How Replacements in a Nanobody Change Its Predicted Fit to a Response Regulator Domain

The target is the response regulatory domain-containing protein from Chitinophaga; the sequence shown may be one domain of it.

Target sequence: MNRKILLIEDKPGLSETLKSLLELHRYDVITAVNGDEGARLARSHRPDLIISDIYMPVLNGYDMLELFKKDEQLKHIPVIMLSAKTEIDEINLAMKKGAAGYVTKPFLFKNLHAVIRKALKSVPSH

Starting nanobody, the first reference: EVQLVESGGGVVQPGGSLRLSCVASRIDVRDAFIAWYRQTPGNQRDWLATISPSGYKNYADSVKGRFTVSRDNAKNTVYLQMNSLRPEDTALYYCRDLPGDYWGQGTLVTVSS

This is the structural model for those sequences.
């Protein structure tokens, strides 16, 4: 069984590219265009991991972390943040709010994949 | 089930101000993500602002600096303070409990001379 990833990204080009790369590495990928759709899909599909942009409309990545922390069914799902912000204060804030990882844009897929694999080590396969 | 009731809409001159209220029942606004949207005829609802349980606020670029979302936990109410209103702000305004599909009935704002 392939690990299931929910990808929350409002930029269609990046979303399509990243979905394709993850699928080539044998992940099942569900996409959402904002945090509101992402939260609904997380509840219905129960992914093993979430990759989310931080700065997006409606519910941003920090809102997602706060929302998931309060949901008994979702609070254990690791969330990796994607951001163009490279400042250490931004990274520390994301980690303080409970992100499982932080990857800066632009990124090499191998670096994102390493963060994904690390986050998934804490997720039971059964 | 969640119930949301918007109020405070009305007719106002350009440059004027209004404060909309969203009174919630069967949820506690302290624990909710409440968002404001607006809709003009024939168009989809546009997101305007969200307030989180922790009080973090996020705004659409079109209203940033003019609109402020706030919360009164004792009244279980979320507000949208709208300043420097323009004719293009004329719309039906809704609040919504996120991430669900619970909407209020809407309150009409008309900005005209």
């Amino acid at each position: 069984m392939n690990r299931k990833i929910l990808l929350i990204e409002d930029k269609p080009g990046l979303s399509e590219t990243l979905k394709s790369l993850l699928e080539l590495h044998r992940y099942d990928v569900i996409t959402a265009v904002n945090g509101d759709e992402g939260a609904r899909l997380a509840r219905s599909h129960r992914p093993d991991l979430i990759i989310s942009d931080i700065y997006m409309p409606v519910l941003n990545g920090y809102d997602m972390l706060e929302l998931f922390k309060k949901d008994e069914q979702l609070k254990h799902i690791p969330v990796i943040m994607l951001s163009a912000k490279t400042e250490i204060d931004e990274i520390n804030l994301a980690m303080k709010k409970g992100a499982a990882g932080y990857v800066t844009k632009p990124f090499l897929f191998k670096n994102l994949h390493a963060v994904i694999r690390k986050a998934l080590k804490s997720v039971p396969s059964h | 089930e969640v119930q949301l009731v918007e109020s405070g809409g009305g007719v106002v001159q350009p440059g004027g101000s209004l404060r909309l209220s969203c009174v919630a029942s069967r949820i506690d606004v302290r624990d909710a993500f409440i968002a404001w949207y607006r809709q003009t005829p024939g168009n989809q609802r546009d997101w305007l602002a969200t307030i989180s349980p922790s009080g973090y606020k996020n705004y659409a670029d079109s209203v940033k600096g003019r609109f402020t979302v706030s919360r009164d936990n004792a009244k279980n109410t979320v507000y949208l303070q709208m300043n420097s209103l323009r004719p293009e702000d004329t719309a039906l305004y809704y609040c919504r409990d996120l991430p669900g599909d619970y909407w209020g009935q809407g309150t009409l704002v008309t900005v005209s001379s």

Every structure here is computed, and so is every outcome: each effect is read from how a structure prediction model rates the interface, and nothing was measured. Residues are numbered sequentially along each chain, not by an antibody scheme.

1. D31 sits in CDR1 of the binder and L98 in CDR3. What happens when the variant carries D31Q and L98I together?

Result: The variant comes out level with the reference in the prediction, so the reference stays as it was. D31 forms a salt bridge with target K70, and Q31 keeps only a loose approach to it. L98 rests against target V58 and L59; I98 keeps L59. Binder Y56 gains contact with target Y62, while P99 loses A39. Glutamine has no charge to pair with lysine, but the new Y56 contact may offset that loss.

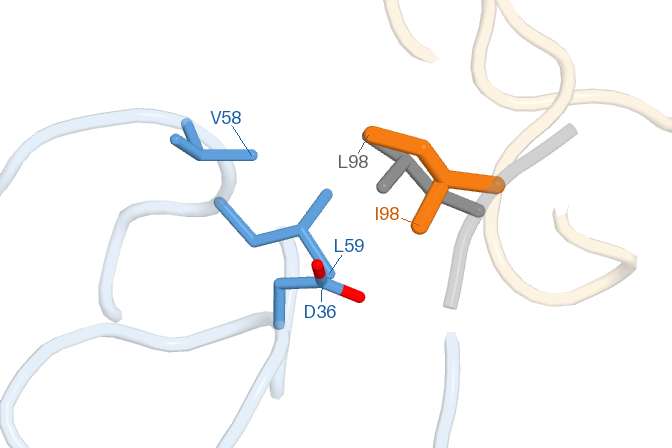
Close-up of L98I near target D36, V58 and L59, with the old side chain gray, the new one orange and the target's residues blue. Only one of the repeated predictions is pictured each time, with dashes for its possible hydrogen bonds; the text follows the consensus of the predictions, so the two can differ.

2. F33 is a large aromatic residue in CDR1. What does F33V do?

Result: This variant comes out behind in the prediction, by a plain margin, and is not carried forward. F33 lies against target L59, D63, E66 and L67, whereas V33 reaches only L59 and L67. In CDR2, P53 and S54 also lose their contacts with target E66, including both hydrogen bonds from S54. A likely reason is that the smaller valine covers less of the surface.

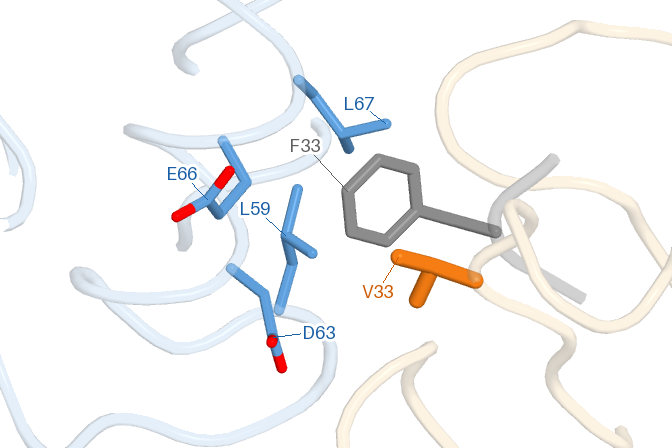
Close-up of F33V, with target L59, D63, E66 and L67.

3. Isoleucine is larger than valine but, like it, not aromatic. How does F33I fare at the same CDR1 position?

Result: The model rates this variant less likely to bind than the reference, again plainly, and F33 stays. I33 keeps L59, D63 and L67 of the target but loses E66, and the contacts of P53 and S54 with E66 disappear as before. The extra bulk over valine recovers D63, yet apparently not enough to make up for phenylalanine.

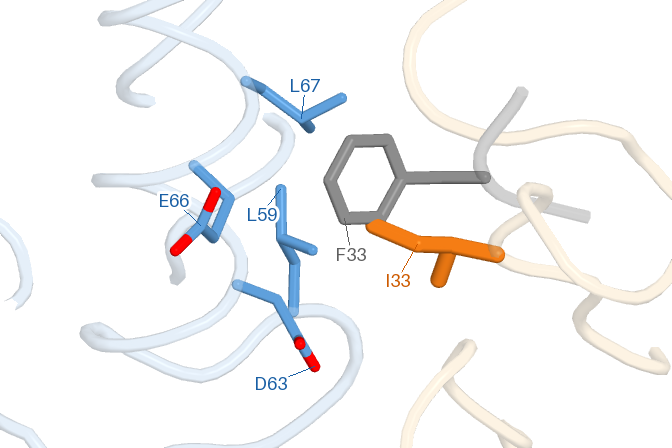
Close-up of F33I, with target L59, D63, E66 and L67.

4. S52 is a CDR2 residue. What if F33V is made together with S52G?

Result: The pair is predicted to stabilize the complex, a plain gain, and both replacements are carried forward. V33 now touches target L59, D63 and L67. S52 gives up its hydrogen bond to E66, and G52 lies only loosely near D63. P53 and S54 lose E66 here too, but the backbone of D31 gains a hydrogen bond to K70, and Y56 meets Y55. F33V alone falls behind, so the benefit depends on having G52 beside V33; perhaps the smaller glycine lets the loops settle differently. S52G alone is untested.

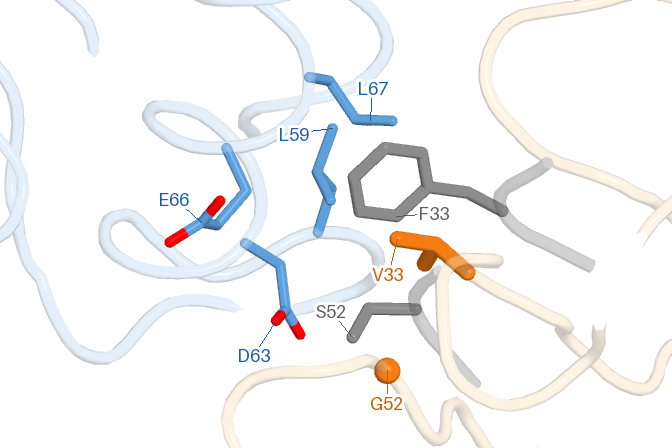
Close-up of F33V and S52G, with target L59, D63, E66 and L67.

5. The reference now carries V33 and G52. D28 is an acidic CDR1 residue. Does D28T matter?

Result: Hardly at all: the variant and the reference are predicted to do about equally well, and D28 is kept. Neither side chain has a steady contact with the target, which fits the lack of effect.

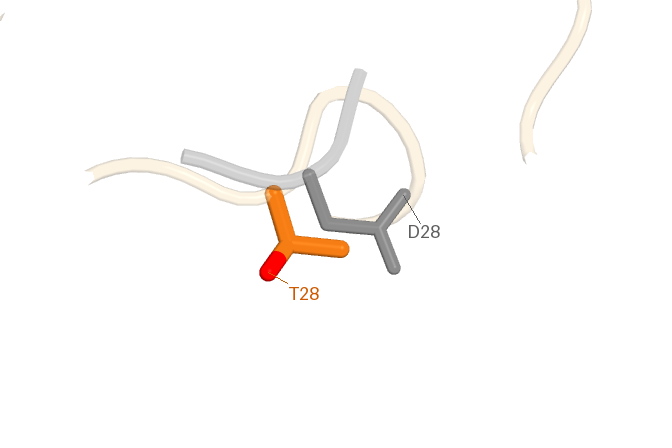
Close-up of D28T, with no target residue close enough to be drawn.

6. What follows from placing an acid in CDR1 and trimming CDR3, with V33D and L98V in one variant?

Result: The variant is predicted to destabilize the complex by a large margin, and the reference stands. V33 touches target L59, D63 and L67, and L98 touches V58, but the variant's modelled pose is too uncertain for its new contacts to be read. An acid at 33 would probably sit poorly beside acidic D63 and greasy L59 and L67. The two replacements are not separated, so the blame cannot be divided.

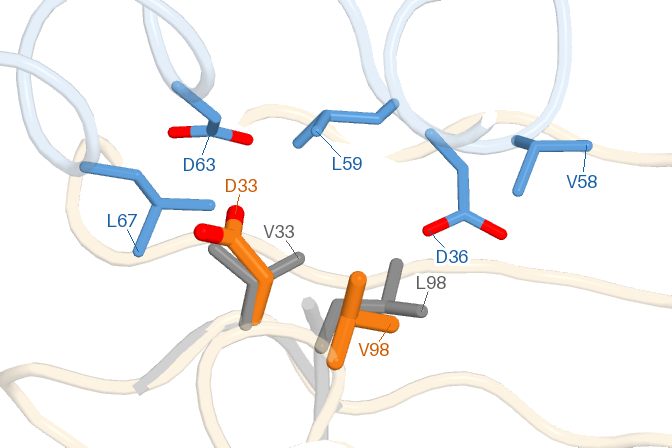
Close-up of V33D and L98V, the variant laid onto the earlier design's pose, with target D36, V58, L59, D63 and L67.

7. Now both positions receive aromatic rings, V33Y in CDR1 and L98F in CDR3. What is the effect?

Result: Far behind the reference in the prediction, this variant is dropped. The reference contacts at stake are the same, V33 with L59, D63 and L67 and L98 with V58, and again the model settles on no reliable placement. Added bulk at two contact points may be hard to fit, though this pair alone cannot say which ring does the harm.

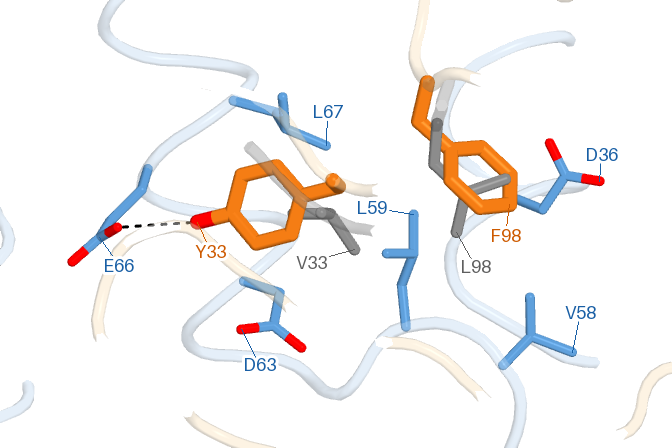
Close-up of V33Y and L98F, with target D36, V58, L59, D63, E66 and L67.

8. Y56 lies in CDR2. What does Y56N change?

Result: By the model, the variant is less likely to bind, a plain loss, and Y56 remains. The tyrosine rests against target Y55; N56 loses that and comes only loosely near D63. Asparagine is smaller and has no aromatic ring to set against Y55, a plausible reason for the drop.

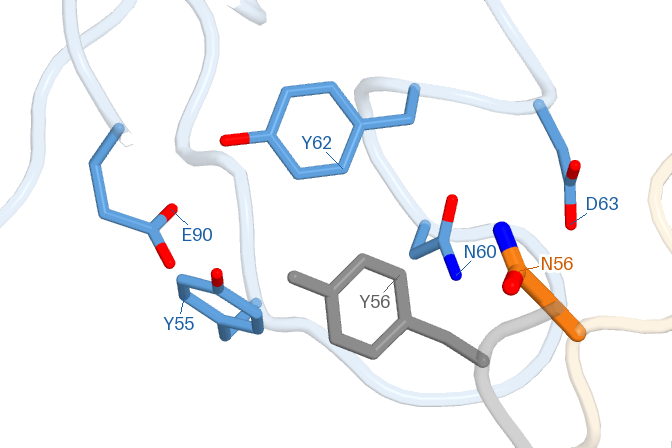
Close-up of Y56N, with target Y55, N60, Y62, D63 and E90.

9. Phenylalanine keeps the ring of Y56 but drops its hydroxyl. How does Y56F do when combined with V33Y?

Result: A large loss is predicted, and neither replacement is kept. V33 meets L59, D63 and L67 in the reference, and Y56 meets Y55; the variant has no dependable pose in which to trace them. The larger Y33 may be at fault, but Y56F is not tested alone, so its own effect stays open.

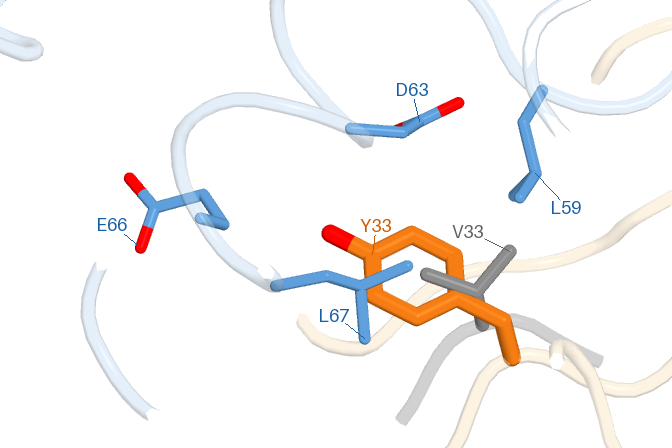
Close-up of V33Y, with target L59, D63, E66 and L67.

10. What if the greasy CDR3 residue L98 becomes polar, as L98N?

Result: The variant is predicted to destabilize the complex strongly, so L98 stays. L98 touches target V58, and with N98 the model no longer gives a trustworthy arrangement. As the only replacement, it can be held responsible: a polar amide is probably a poor partner for a greasy valine.

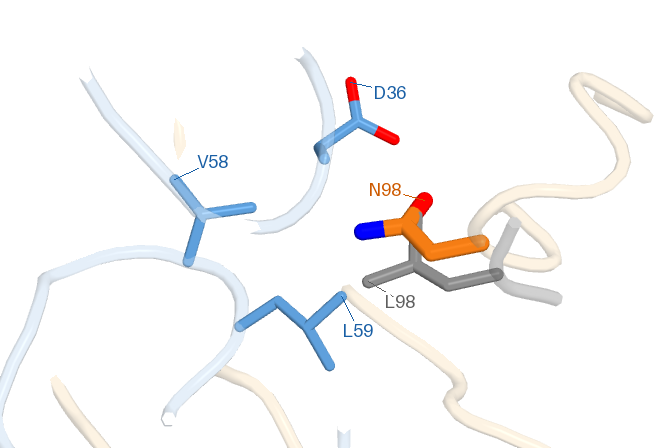
Close-up of L98N, with target D36, V58 and L59.

11. K57 is a basic residue in CDR2. What does K57I do?

Result: This variant comes out ahead in the prediction, by a plain margin, and I57 joins V33 and G52 in the reference. Neither K57 nor I57 has a steady contact with the target, so the contacts do not explain the gain.

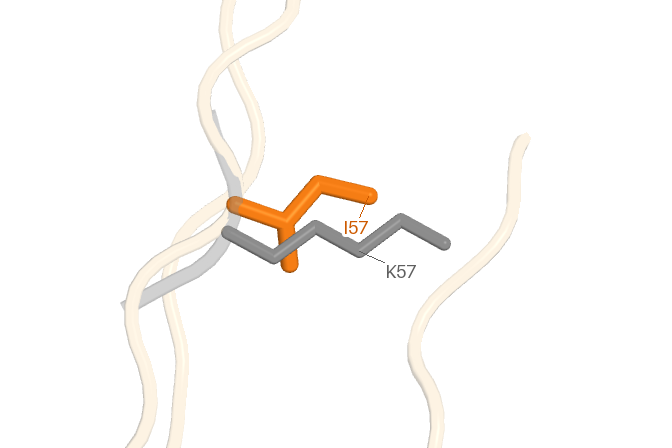
Close-up of K57I, with no target residue close enough to be drawn.

12. How does V33Y behave as a single replacement in CDR1?

Result: The model makes it much less likely to bind, and V33 is retained. Y33 still touches the same target residues, L59, D63 and L67, and L98 even gains L59. The losses lie around it: the backbone hydrogen bonds of D31 to K70 and of S54 to D63, and the contact of T50 with V58. The bulkier tyrosine may push neighboring loops out of place. Since Y33 does this alone, it could account for much of the loss in both earlier pairs that contain it.

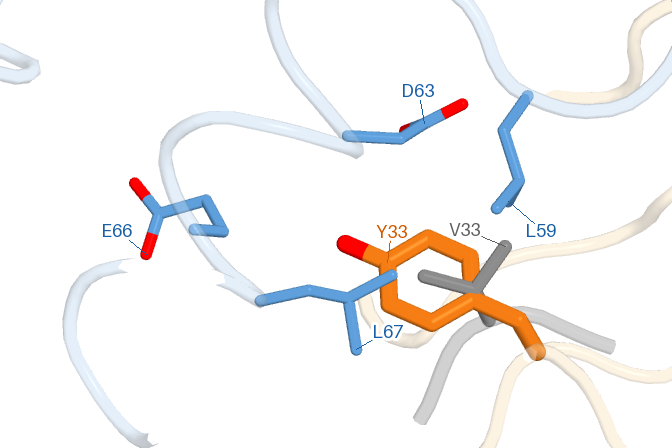
Close-up of V33Y, with target L59, D63, E66 and L67.

13. With I57 in place, does D28T in CDR1 behave differently?

Result: No real difference is predicted, and D28 stays. Residue 28 again has no steady contact in either form. P99 picks up target A39, but this does not shift the outcome.

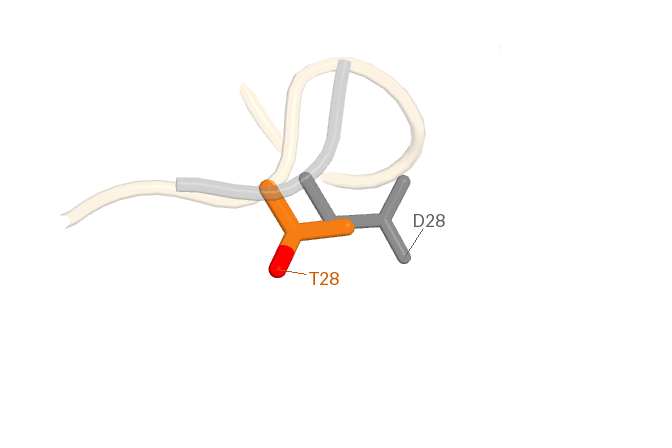
Close-up of D28T, with no target residue close enough to be drawn.

14. What does L98I do in CDR3 without any partner?

Result: It matches the reference closely in the prediction, and L98 is kept. Both side chains touch target D36 and V58. The backbone hydrogen bond from D31 to K70 is lost, without visible cost. Leucine and isoleucine are similar in size and equally greasy, which probably explains the tie.

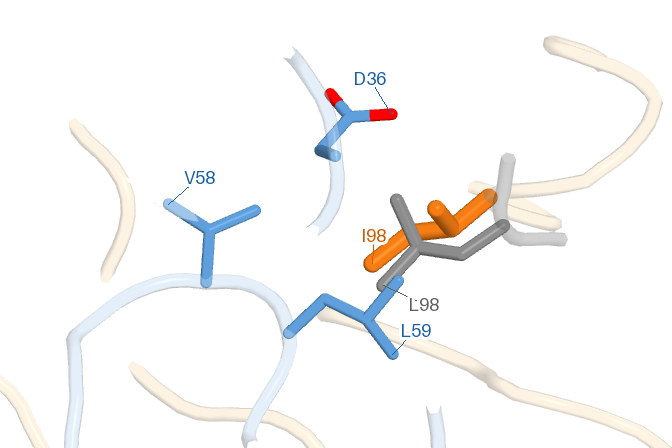
Close-up of L98I, with target D36, V58 and L59.

15. P99 is the next residue in CDR3. What happens with P99G?

Result: The variant is predicted to stabilize the complex, a plain improvement, and G99 is carried forward. P99 touches target L67, while G99 is only loosely near R43 and L67. In exchange, L98 gains L59. Glycine is smaller and more flexible than proline, which may let L98 settle better.

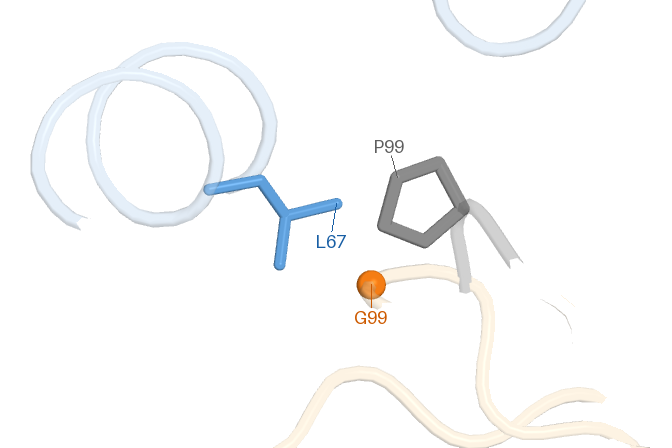
Close-up of P99G, the old binder laid onto the new pose, with target L67.

16. T50 is a small polar residue in CDR2. What does T50L do?

Result: It falls far behind in the prediction, and T50 stays. The T50 side chain hydrogen-bonds to the backbone of target V58; the variant yields no pose firm enough to compare. Leucine cannot make that hydrogen bond and is larger, so either difference may matter.

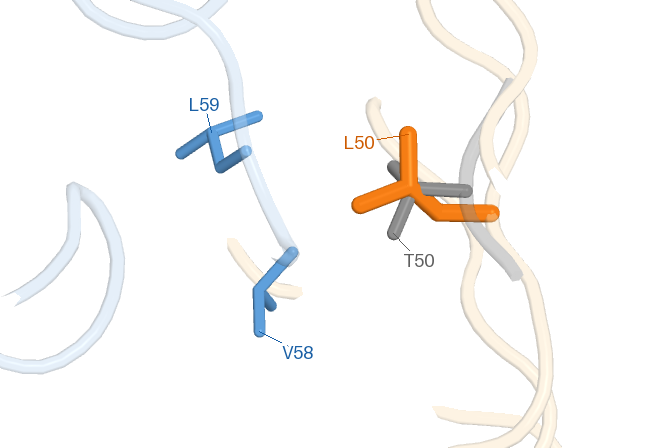
Close-up of T50L, with target V58 and L59.

17. What if two CDR2 contacts change at once, with S54G and Y56M?

Result: A large destabilization is predicted, and both original residues remain. S54 hydrogen-bonds to target D63 through its backbone and its side chain, and Y56 touches Y55 and N60; the variant's placement is too unsure to show what survives. Glycine lacks the hydroxyl and methionine the aromatic ring, but the two effects are not separated.

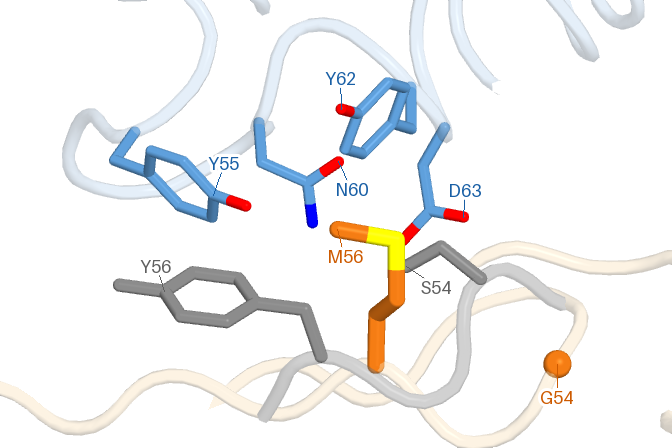
Close-up of S54G and Y56M, the variant laid onto the earlier design's pose, with target Y55, N60, Y62 and D63.

18. N58 is also in CDR2. How does N58T fare alongside T50L?

Result: The variant is much less likely to bind, by the model, and the reference is unchanged. The side chains of T50 and N58 hydrogen-bond to the backbones of target V58 and M56, and no reliable pose shows what replaces them. T50L alone already brings a large loss, so the share of N58T is unknown.

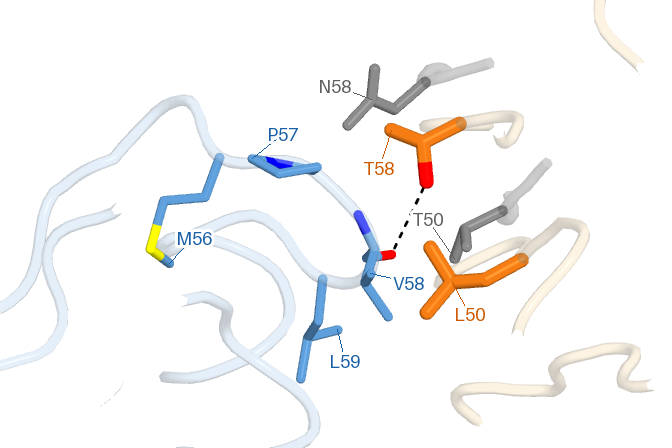
Close-up of T50L and N58T, with target M56, P57, V58 and L59.

The best design overall is the reference left after P99G. It carries F33V, S52G, K57I and P99G, and is predicted to be far better than the starting nanobody.

Final design: EVQLVESGGGVVQPGGSLRLSCVASRIDVRDAVIAWYRQTPGNQRDWLATIGPSGYINYADSVKGRFTVSRDNAKNTVYLQMNSLRPEDTALYYCRDLGGDYWGQGTLVTVSS

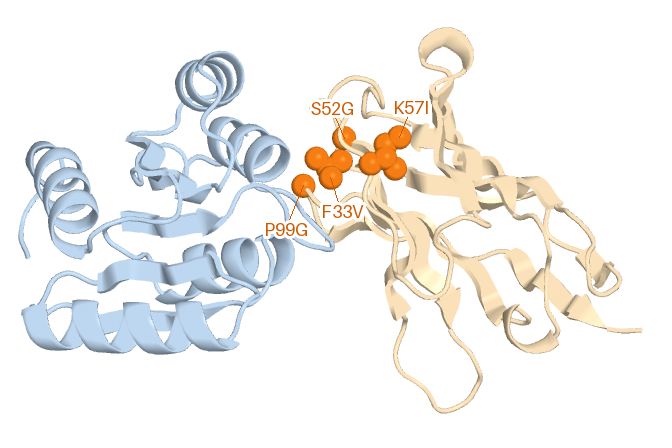
The whole final complex, with the target pale blue, the binder pale orange and the side chains that differ from the start as orange spheres.

What does this target want from a binder? The predictions favor a small greasy side chain at 33, against target D63 and L67, provided glycine is at 52; with S52, phenylalanine does better than valine or isoleucine. Tyrosine at 33 is best avoided, and probably an acid too, though that was tried only in a pair. Position 98 wants leucine or isoleucine near D36, V58 and L59, not asparagine; valine and phenylalanine there remain unresolved. At 99, glycine is favored over proline.

In CDR2, T50 should stay, with its hydrogen bond to the backbone of V58, and leucine should be avoided. Tyrosine at 56 suits Y55 and N60 better than asparagine does. S54 and N58 make hydrogen bonds worth keeping, to D63 and to the backbone of M56, although neither was tested alone. Isoleucine at 57 helps for reasons the contacts do not show, and 28 tolerates aspartate or threonine.

R96, in a salt bridge with D36, and W47, against P57 and V58, belong to the final interface but were never varied. The charge of D31 seems dispensable, judging only from a pair, while its backbone still hydrogen-bonds to K70 in the final model.